# Minibinder design against PTS lactose/cellobiose transporter subunit IIA

The target is PTS lactose/cellobiose transporter subunit IIA from Enterocloster.

Target sequence: MDWDIIVCTIVANAGESRSASLAAIEAAGDDDFEAAERLMQESEKAYLLAHEAHMEILKRAAGDDPVPMNFLIVHAATHLSNAEVTKDLARQMISILKKRR

Starting binder sequence: NREEFYEANYRLAIQLLRKRPDSPEALRLAAQIVDNTADHARGVDDPELDDLFREAKRLLEQSAEIIRQ

Backbone model:
Amino acid sequence: MDWDIIVCTIVANAGESRSASLAAIEAAGDDDFEAAERLMQESEKAYLLAHEAHMEILKRAAGDDPVPMNFLIVHAATHLSNAEVTKDLARQMISILKKRR
Amino acid sequence: NREEFYEANYRLAIQLLRKRPDSPEALRLAAQIVDNTADHARGVDDPELDDLFREAKRLLEQSAEIIRQ
């Protein structure tokens, strides 16, 4: 199996999610809430791809293909966590900005 | 510690490209990692990070050439 692909899938898509979340906050700060929502939808999509790749690790740990316990998997999980927090904060910040219009 | 985080991303992309130089999937993933990392590292003055970026870009070009053949 291709553990390097799984790790890189997590890192690549978590990075996309985080970037889109930050761009969405910026768009909302410019009063472009339509762009902010499109960017949050892109962030959610990328986050789900990263999350699904991370869940593949759990499925394989429960199956016949032992999960290697190594630093790179921990590194990828850190990216996923950063993307999740950034995404959740971005939604709250956009909501607050909308209310103050 | 942010520099080390960005360096790890470039090293992952480099390792993927070296292991799978003729894989379109590896090329797409590595390119995403490199592009996202470069955006996040903008303004960071770290010669090691600069070196890793240049090597990653070199391997991206090399892999793209292999795949075109």

All structures here are computed models, so every effect on binding is a prediction rather than a measurement.

## Contacts along the binder's first and second helices

Asn9His, in the binder's first helix, gives a predicted loss against the starting sequence, which serves as the working design. Asn9 hydrogen-bonds to target His75 and His79, whereas the mutant cannot be placed reliably on the target. A bulkier ring may fit poorly against these two histidines.

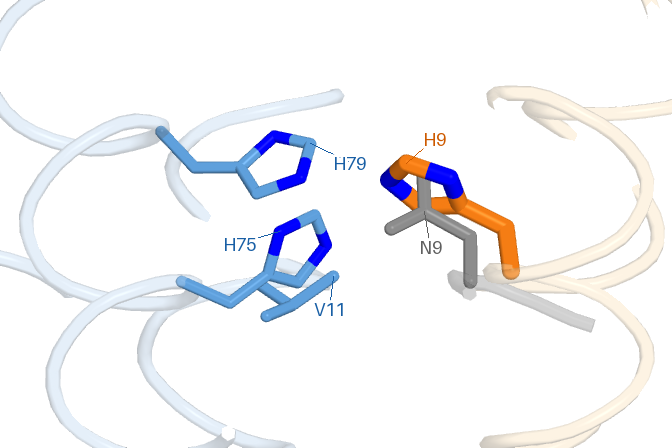
Asn9His near target Val11, His75 and His79, with the old side chain in gray, the new one in orange and target residues in blue. Dashes in these pictures mark polar contacts in a single prediction; the discussion ignores those that don't recur across predictions.

Leu29Tyr/Asn36Glu, a pair of changes in the second helix, is predicted to bind more weakly. In the working design, Leu29 rests against target Ile5, Cys8 and Thr9, and Asn36 against target Gly15. The mutant's binding geometry is uncertain, and this result alone cannot assign the loss to either change.

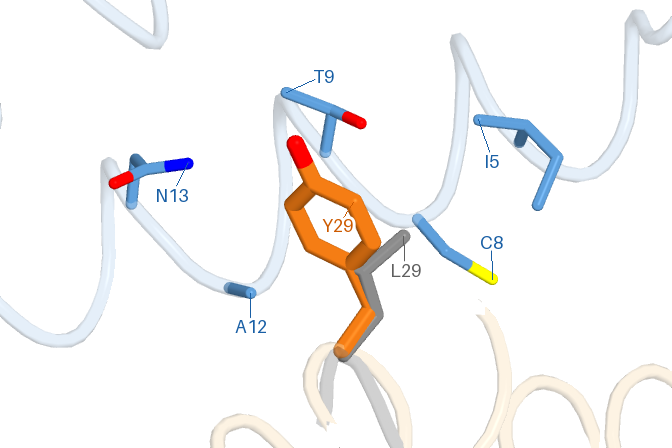
Leu29Tyr, laid onto the earlier design's pose, with target Ile5, Cys8, Thr9, Ala12 and Asn13.

Leu29Met is expected to hurt, and yields no dependable model of the complex. Methionine preserves hydrophobic character but is unbranched and more flexible, which suggests that the target surface around Ile5, Cys8 and Thr9 is sensitive to shape as well.

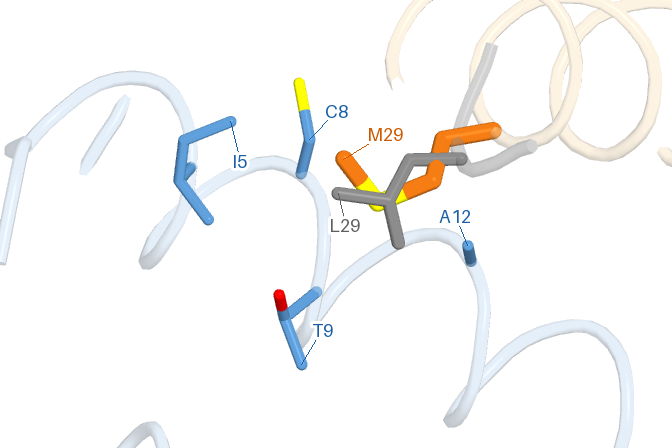
Leu29Met beside target Ile5, Cys8, Thr9 and Ala12.

Leu29Tyr on its own also produces a predicted loss, with the binder's placement unresolved. The tyrosine is therefore enough to weaken the prediction without Asn36Glu. Its broad, rigid ring may be unable to settle where leucine sits.

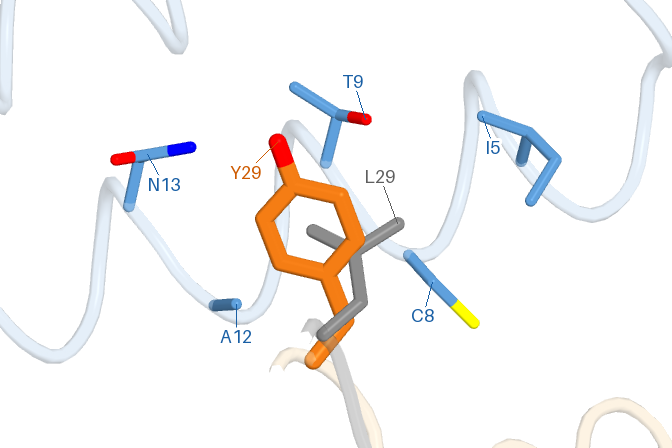
Leu29Tyr beside target Ile5, Cys8, Thr9, Ala12 and Asn13.

Leu16Ala, in the first helix, leaves predicted binding about the same. Leu16 lies against target Asp4 and Cys8, which alanine only grazes. Elsewhere, binder Asn36 gains hydrogen bonds to target Ser19 and the Gly15 backbone, while binder Leu12 loses its packing on target Leu72 and binder His40 its packing on target Arg18. These shifts may offset one another. The working design keeps Leu16.

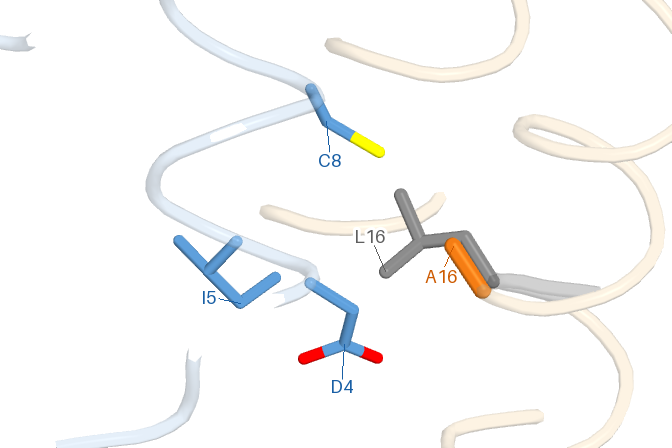
Leu16Ala with target Asp4, Ile5 and Cys8.

Gln15Ile/Glu25Asn, with a change in each of the two helices, is predicted to bind more weakly. Originally, Gln15 makes marginal contact with target Leu72 and Glu25 leans on target Ile5. The mutant has no well-defined position on the target, so the effects of adding a hydrophobic group and shortening an acidic side chain cannot be separated.

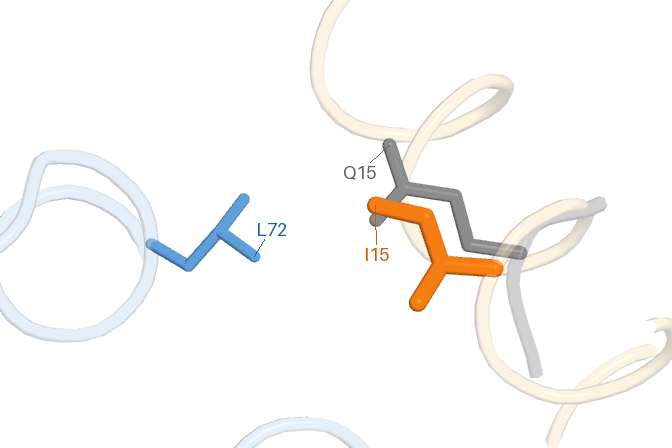
Gln15Ile next to target Leu72.

Asn9His/Arg20His gives a predicted loss, with an uncertain binding geometry. Besides altering the partner of target His75 and His79, it removes the arginine in the binder's loop that forms a salt bridge with target Asp4 and touches Ile5. Because Asn9His is unfavorable alone, the result says little about position 20.

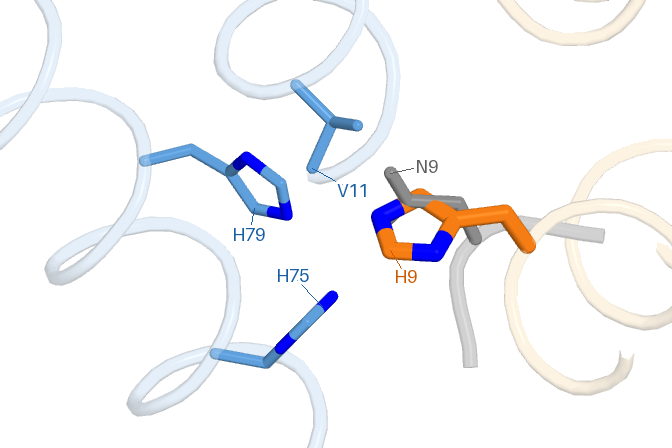
Asn9His with target Val11, His75 and His79.

## The second helix against the target's N-terminal helix

Ile33Lys is expected to hurt. Ile33 covers a nonpolar patch formed by target Cys8, Val11 and Ala12, and the lysine mutant cannot be positioned with confidence. A likely cost is replacing a snug hydrophobic group with a charged one that prefers to stay hydrated.

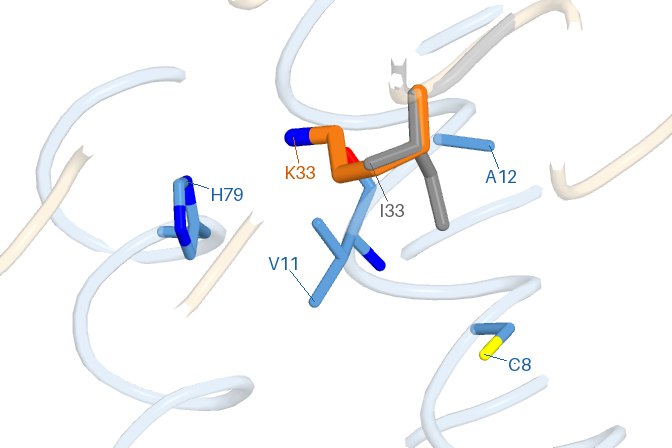
Ile33Lys, laid onto the earlier design's pose, with target Cys8, Val11, Ala12 and His79.

For Leu29His the outcome is a predicted loss, with no trustworthy arrangement of the two chains. Histidine is flat and polar, and probably substitutes poorly for leucine's branched hydrocarbon against target Ile5, Cys8 and Thr9.

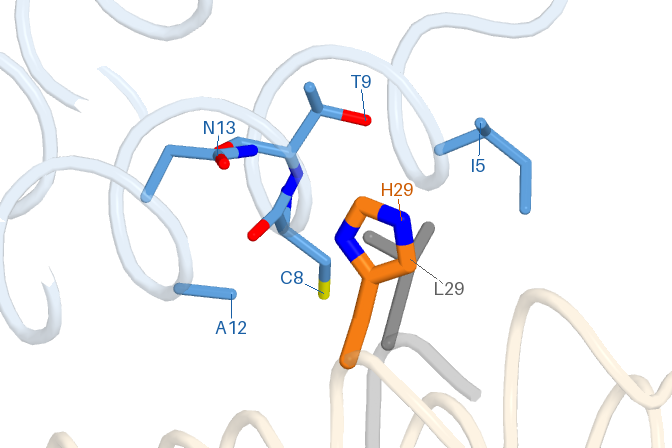
Leu29His near target Ile5, Cys8, Thr9, Ala12 and Asn13.

Leu29Val is predicted to bind more weakly, although its placement is likewise in doubt. Valine is branched and nonpolar, but it is shorter than leucine and less favorable in a helix. It may fail to reach the target surface that Leu29 covers, so reducing bulk appears no more useful here than adding it.

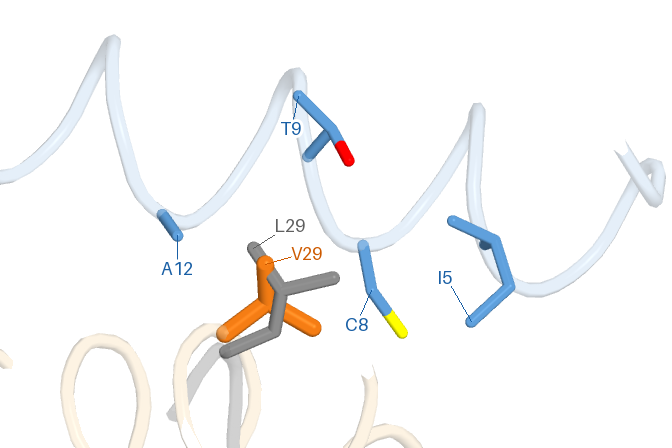
Leu29Val near target Ile5, Cys8, Thr9 and Ala12.

Asn36His is predicted to be roughly neutral. Asn36 rests on target Gly15; histidine keeps that contact, extends to Glu16, and hydrogen-bonds to Glu16 and Ser19. The added bonds bring no clear benefit, perhaps because they replace similar bonds to water. Asn36 stays in the working design.

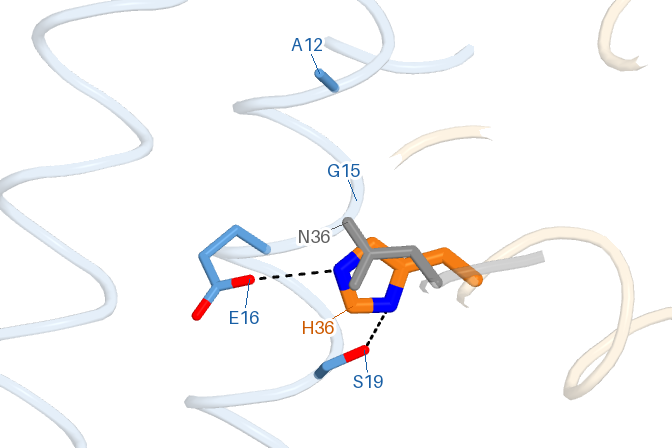
Asn36His with target Ala12, Gly15, Glu16 and Ser19.

## The target's histidines and the adjoining helical surface

Asn9Asp/His40Val gives a large predicted gain and becomes the working design. Asp9 retains the hydrogen bonds to target His75 and His79 and adds packing against His79. In the second helix, His40 both hydrogen-bonds to and lies against target Arg18, which valine scarcely reaches. A carboxylate could be a stronger partner for the histidines, especially if either is protonated. Neither change is tested alone, however, so the gain belongs to the pair.

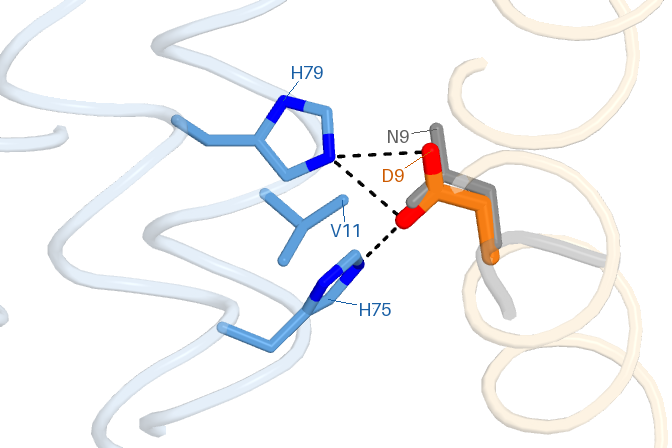
Asn9Asp with target Val11, His75 and His79.

Against this new working design, Leu29Asp produces a large predicted loss. Aspartate gives up leucine's contacts with target Ile5, Cys8 and Thr9 and touches only Ala12. Binder Phe5 also loses its packing on target Thr78, and binder Leu16 its packing on target Asp4, while a salt bridge to target Asp2 passes from binder Arg20 to Lys19. A short, charged side chain probably cannot fill this largely nonpolar site, and the disturbance seems to spread.

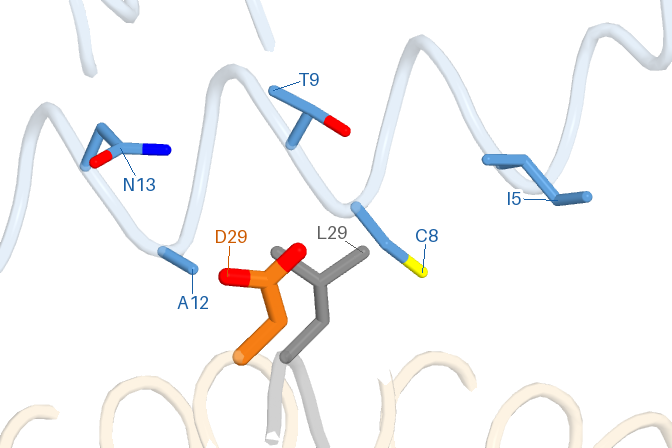
Leu29Asp beside target Ile5, Cys8, Thr9, Ala12 and Asn13.

Ile33Thr is predicted to bind much more weakly. Threonine shares isoleucine's branching but is smaller and carries a hydroxyl, and it merely brushes target Cys8, Val11 and Ala12. Binder Leu12 trades its contact with target Leu72 for one with Val11. Together with the lysine result, this suggests that position 33 needs a substantial nonpolar side chain.

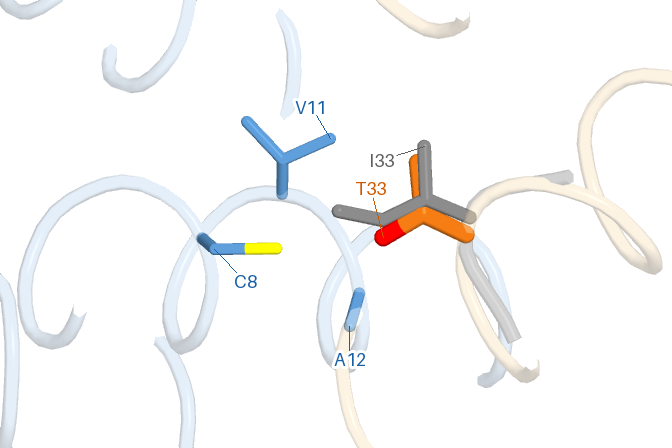
Ile33Thr against target Cys8, Val11 and Ala12.

Asp9Ser is expected to hurt considerably. Serine still hydrogen-bonds to target His75 and His79, but it lacks both the negative charge and the packing against His79. Hydrogen bonding alone thus seems insufficient. The results with asparagine, histidine and serine are consistent with a preference for a compact carboxylate, though they do not establish what His40Val contributes.

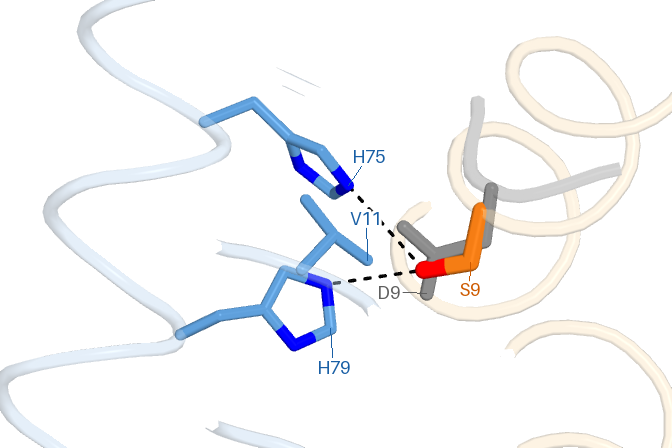
Asp9Ser near target Val11, His75 and His79.

Ala8Tyr, in the first helix, leads to a predicted loss. Both alanine and tyrosine sit against target His75, so the contacts do not explain the difference. The large ring may be awkward to accommodate beside the histidine that binder Asp9 engages.

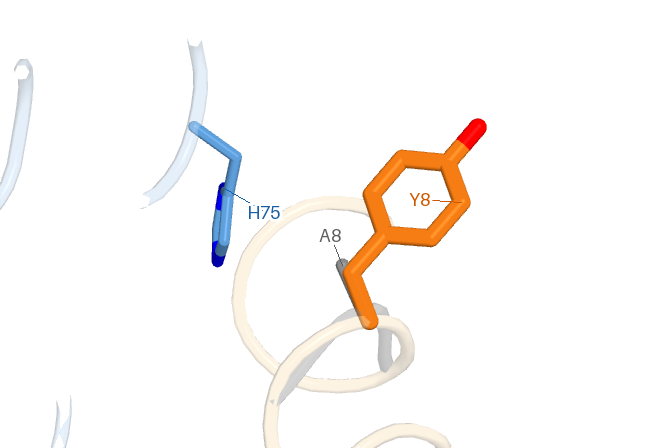
Ala8Tyr next to target His75.

## The first helix and loop near the target's N-terminus

Leu12Ala is predicted to bind more tightly and is carried forward. Binder Leu12 contacts target Val7, Cys8 and Leu72, whereas alanine keeps only Leu72. Binder Asn36 also loses a hydrogen bond to the backbone of target Ala12. These lost contacts do not account for a gain; one possibility is that the smaller side chain relieves crowding between the two proteins.

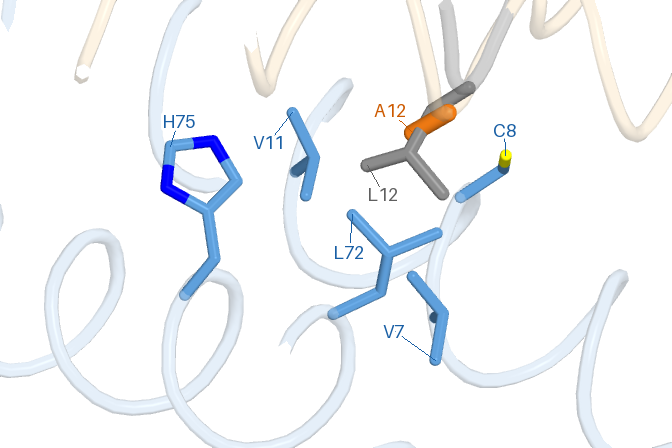
Leu12Ala with target Val7, Cys8, Val11, Leu72 and His75.

Arg20Phe, in the binder's loop, yields a predicted gain and joins the working design. Arg20 lies against target Asp2, Asp4 and Ile5 and forms salt bridges with both aspartates. Phenylalanine gives up those bridges but still packs against Asp2 and Ile5. Meanwhile, binder Gln15 gains a hydrogen bond and packing with target Asp4, and binder Lys19 comes to rest on target Asp2. The ring may offer Ile5 a better nonpolar partner while neighboring polar residues satisfy the aspartates.

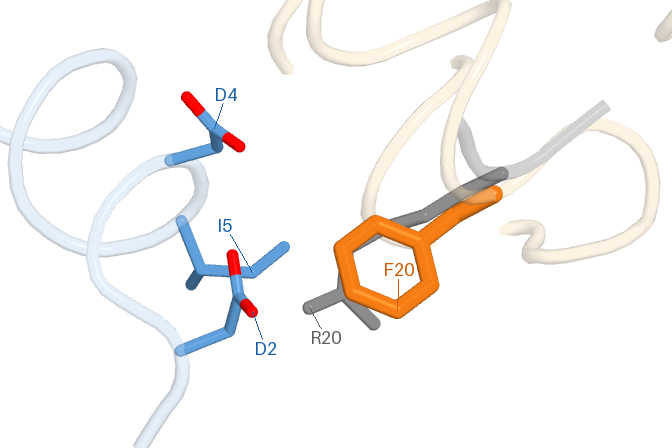
Arg20Phe with target Asp2, Asp4 and Ile5.

## The whole interface

The best design overall carries Asn9Asp/Leu12Ala/Arg20Phe/His40Val. It is predicted to bind much more tightly than the starting design, and its interface is modeled with confidence.

Final binder sequence: NREEFYEADYRAAIQLLRKFPDSPEALRLAAQIVDNTADVARGVDDPELDDLFREAKRLLEQSAEIIRQ

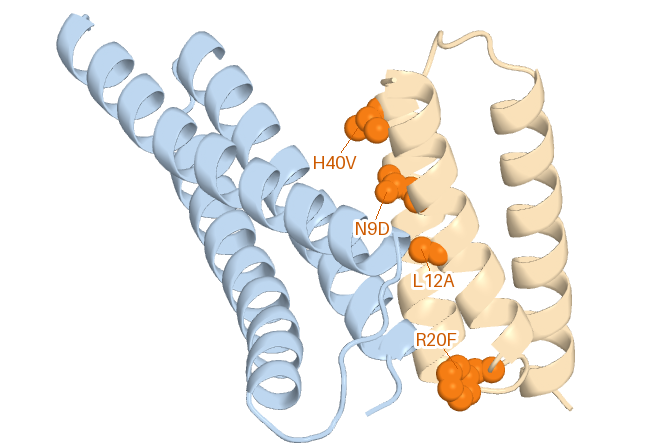
The final complex, with the target in pale blue, the binder in pale orange and the side chains that differ from the start as orange spheres.

The predictions favor a binder that covers the target's N-terminal helix with well-fitted hydrophobic side chains. Binder Leu29 sits on target Cys8 and Thr9, and binder Ile33 on target Cys8, Val11 and Ala12. Every replacement tried at these positions is unfavorable, including methionine and valine at 29, although many of those mutants lack a reliable structure.

At target His75 and His79, the preferred partner is aspartate at binder position 9, favored in combination with Val40. Binder Phe5 packs alongside, against target His75, Thr78 and His79, but is not tested. Nearby, small side chains do better: alanine is favored over tyrosine at binder position 8 and over leucine at position 12.

At the target's N-terminus, the models favor binder Phe20 against Asp2 and Ile5, with binder Lys19 forming salt bridges to both aspartates and binder Gln15 hydrogen-bonding to Asp4. Binder positions 16 and 36 appear more tolerant, accepting alanine and histidine respectively in the starting design with little predicted effect.

On these predictions, a design should avoid polar or charged groups at binder positions 29 and 33, departures from leucine's shape at 29, histidine or serine at 9, and added bulk at 8 and 12.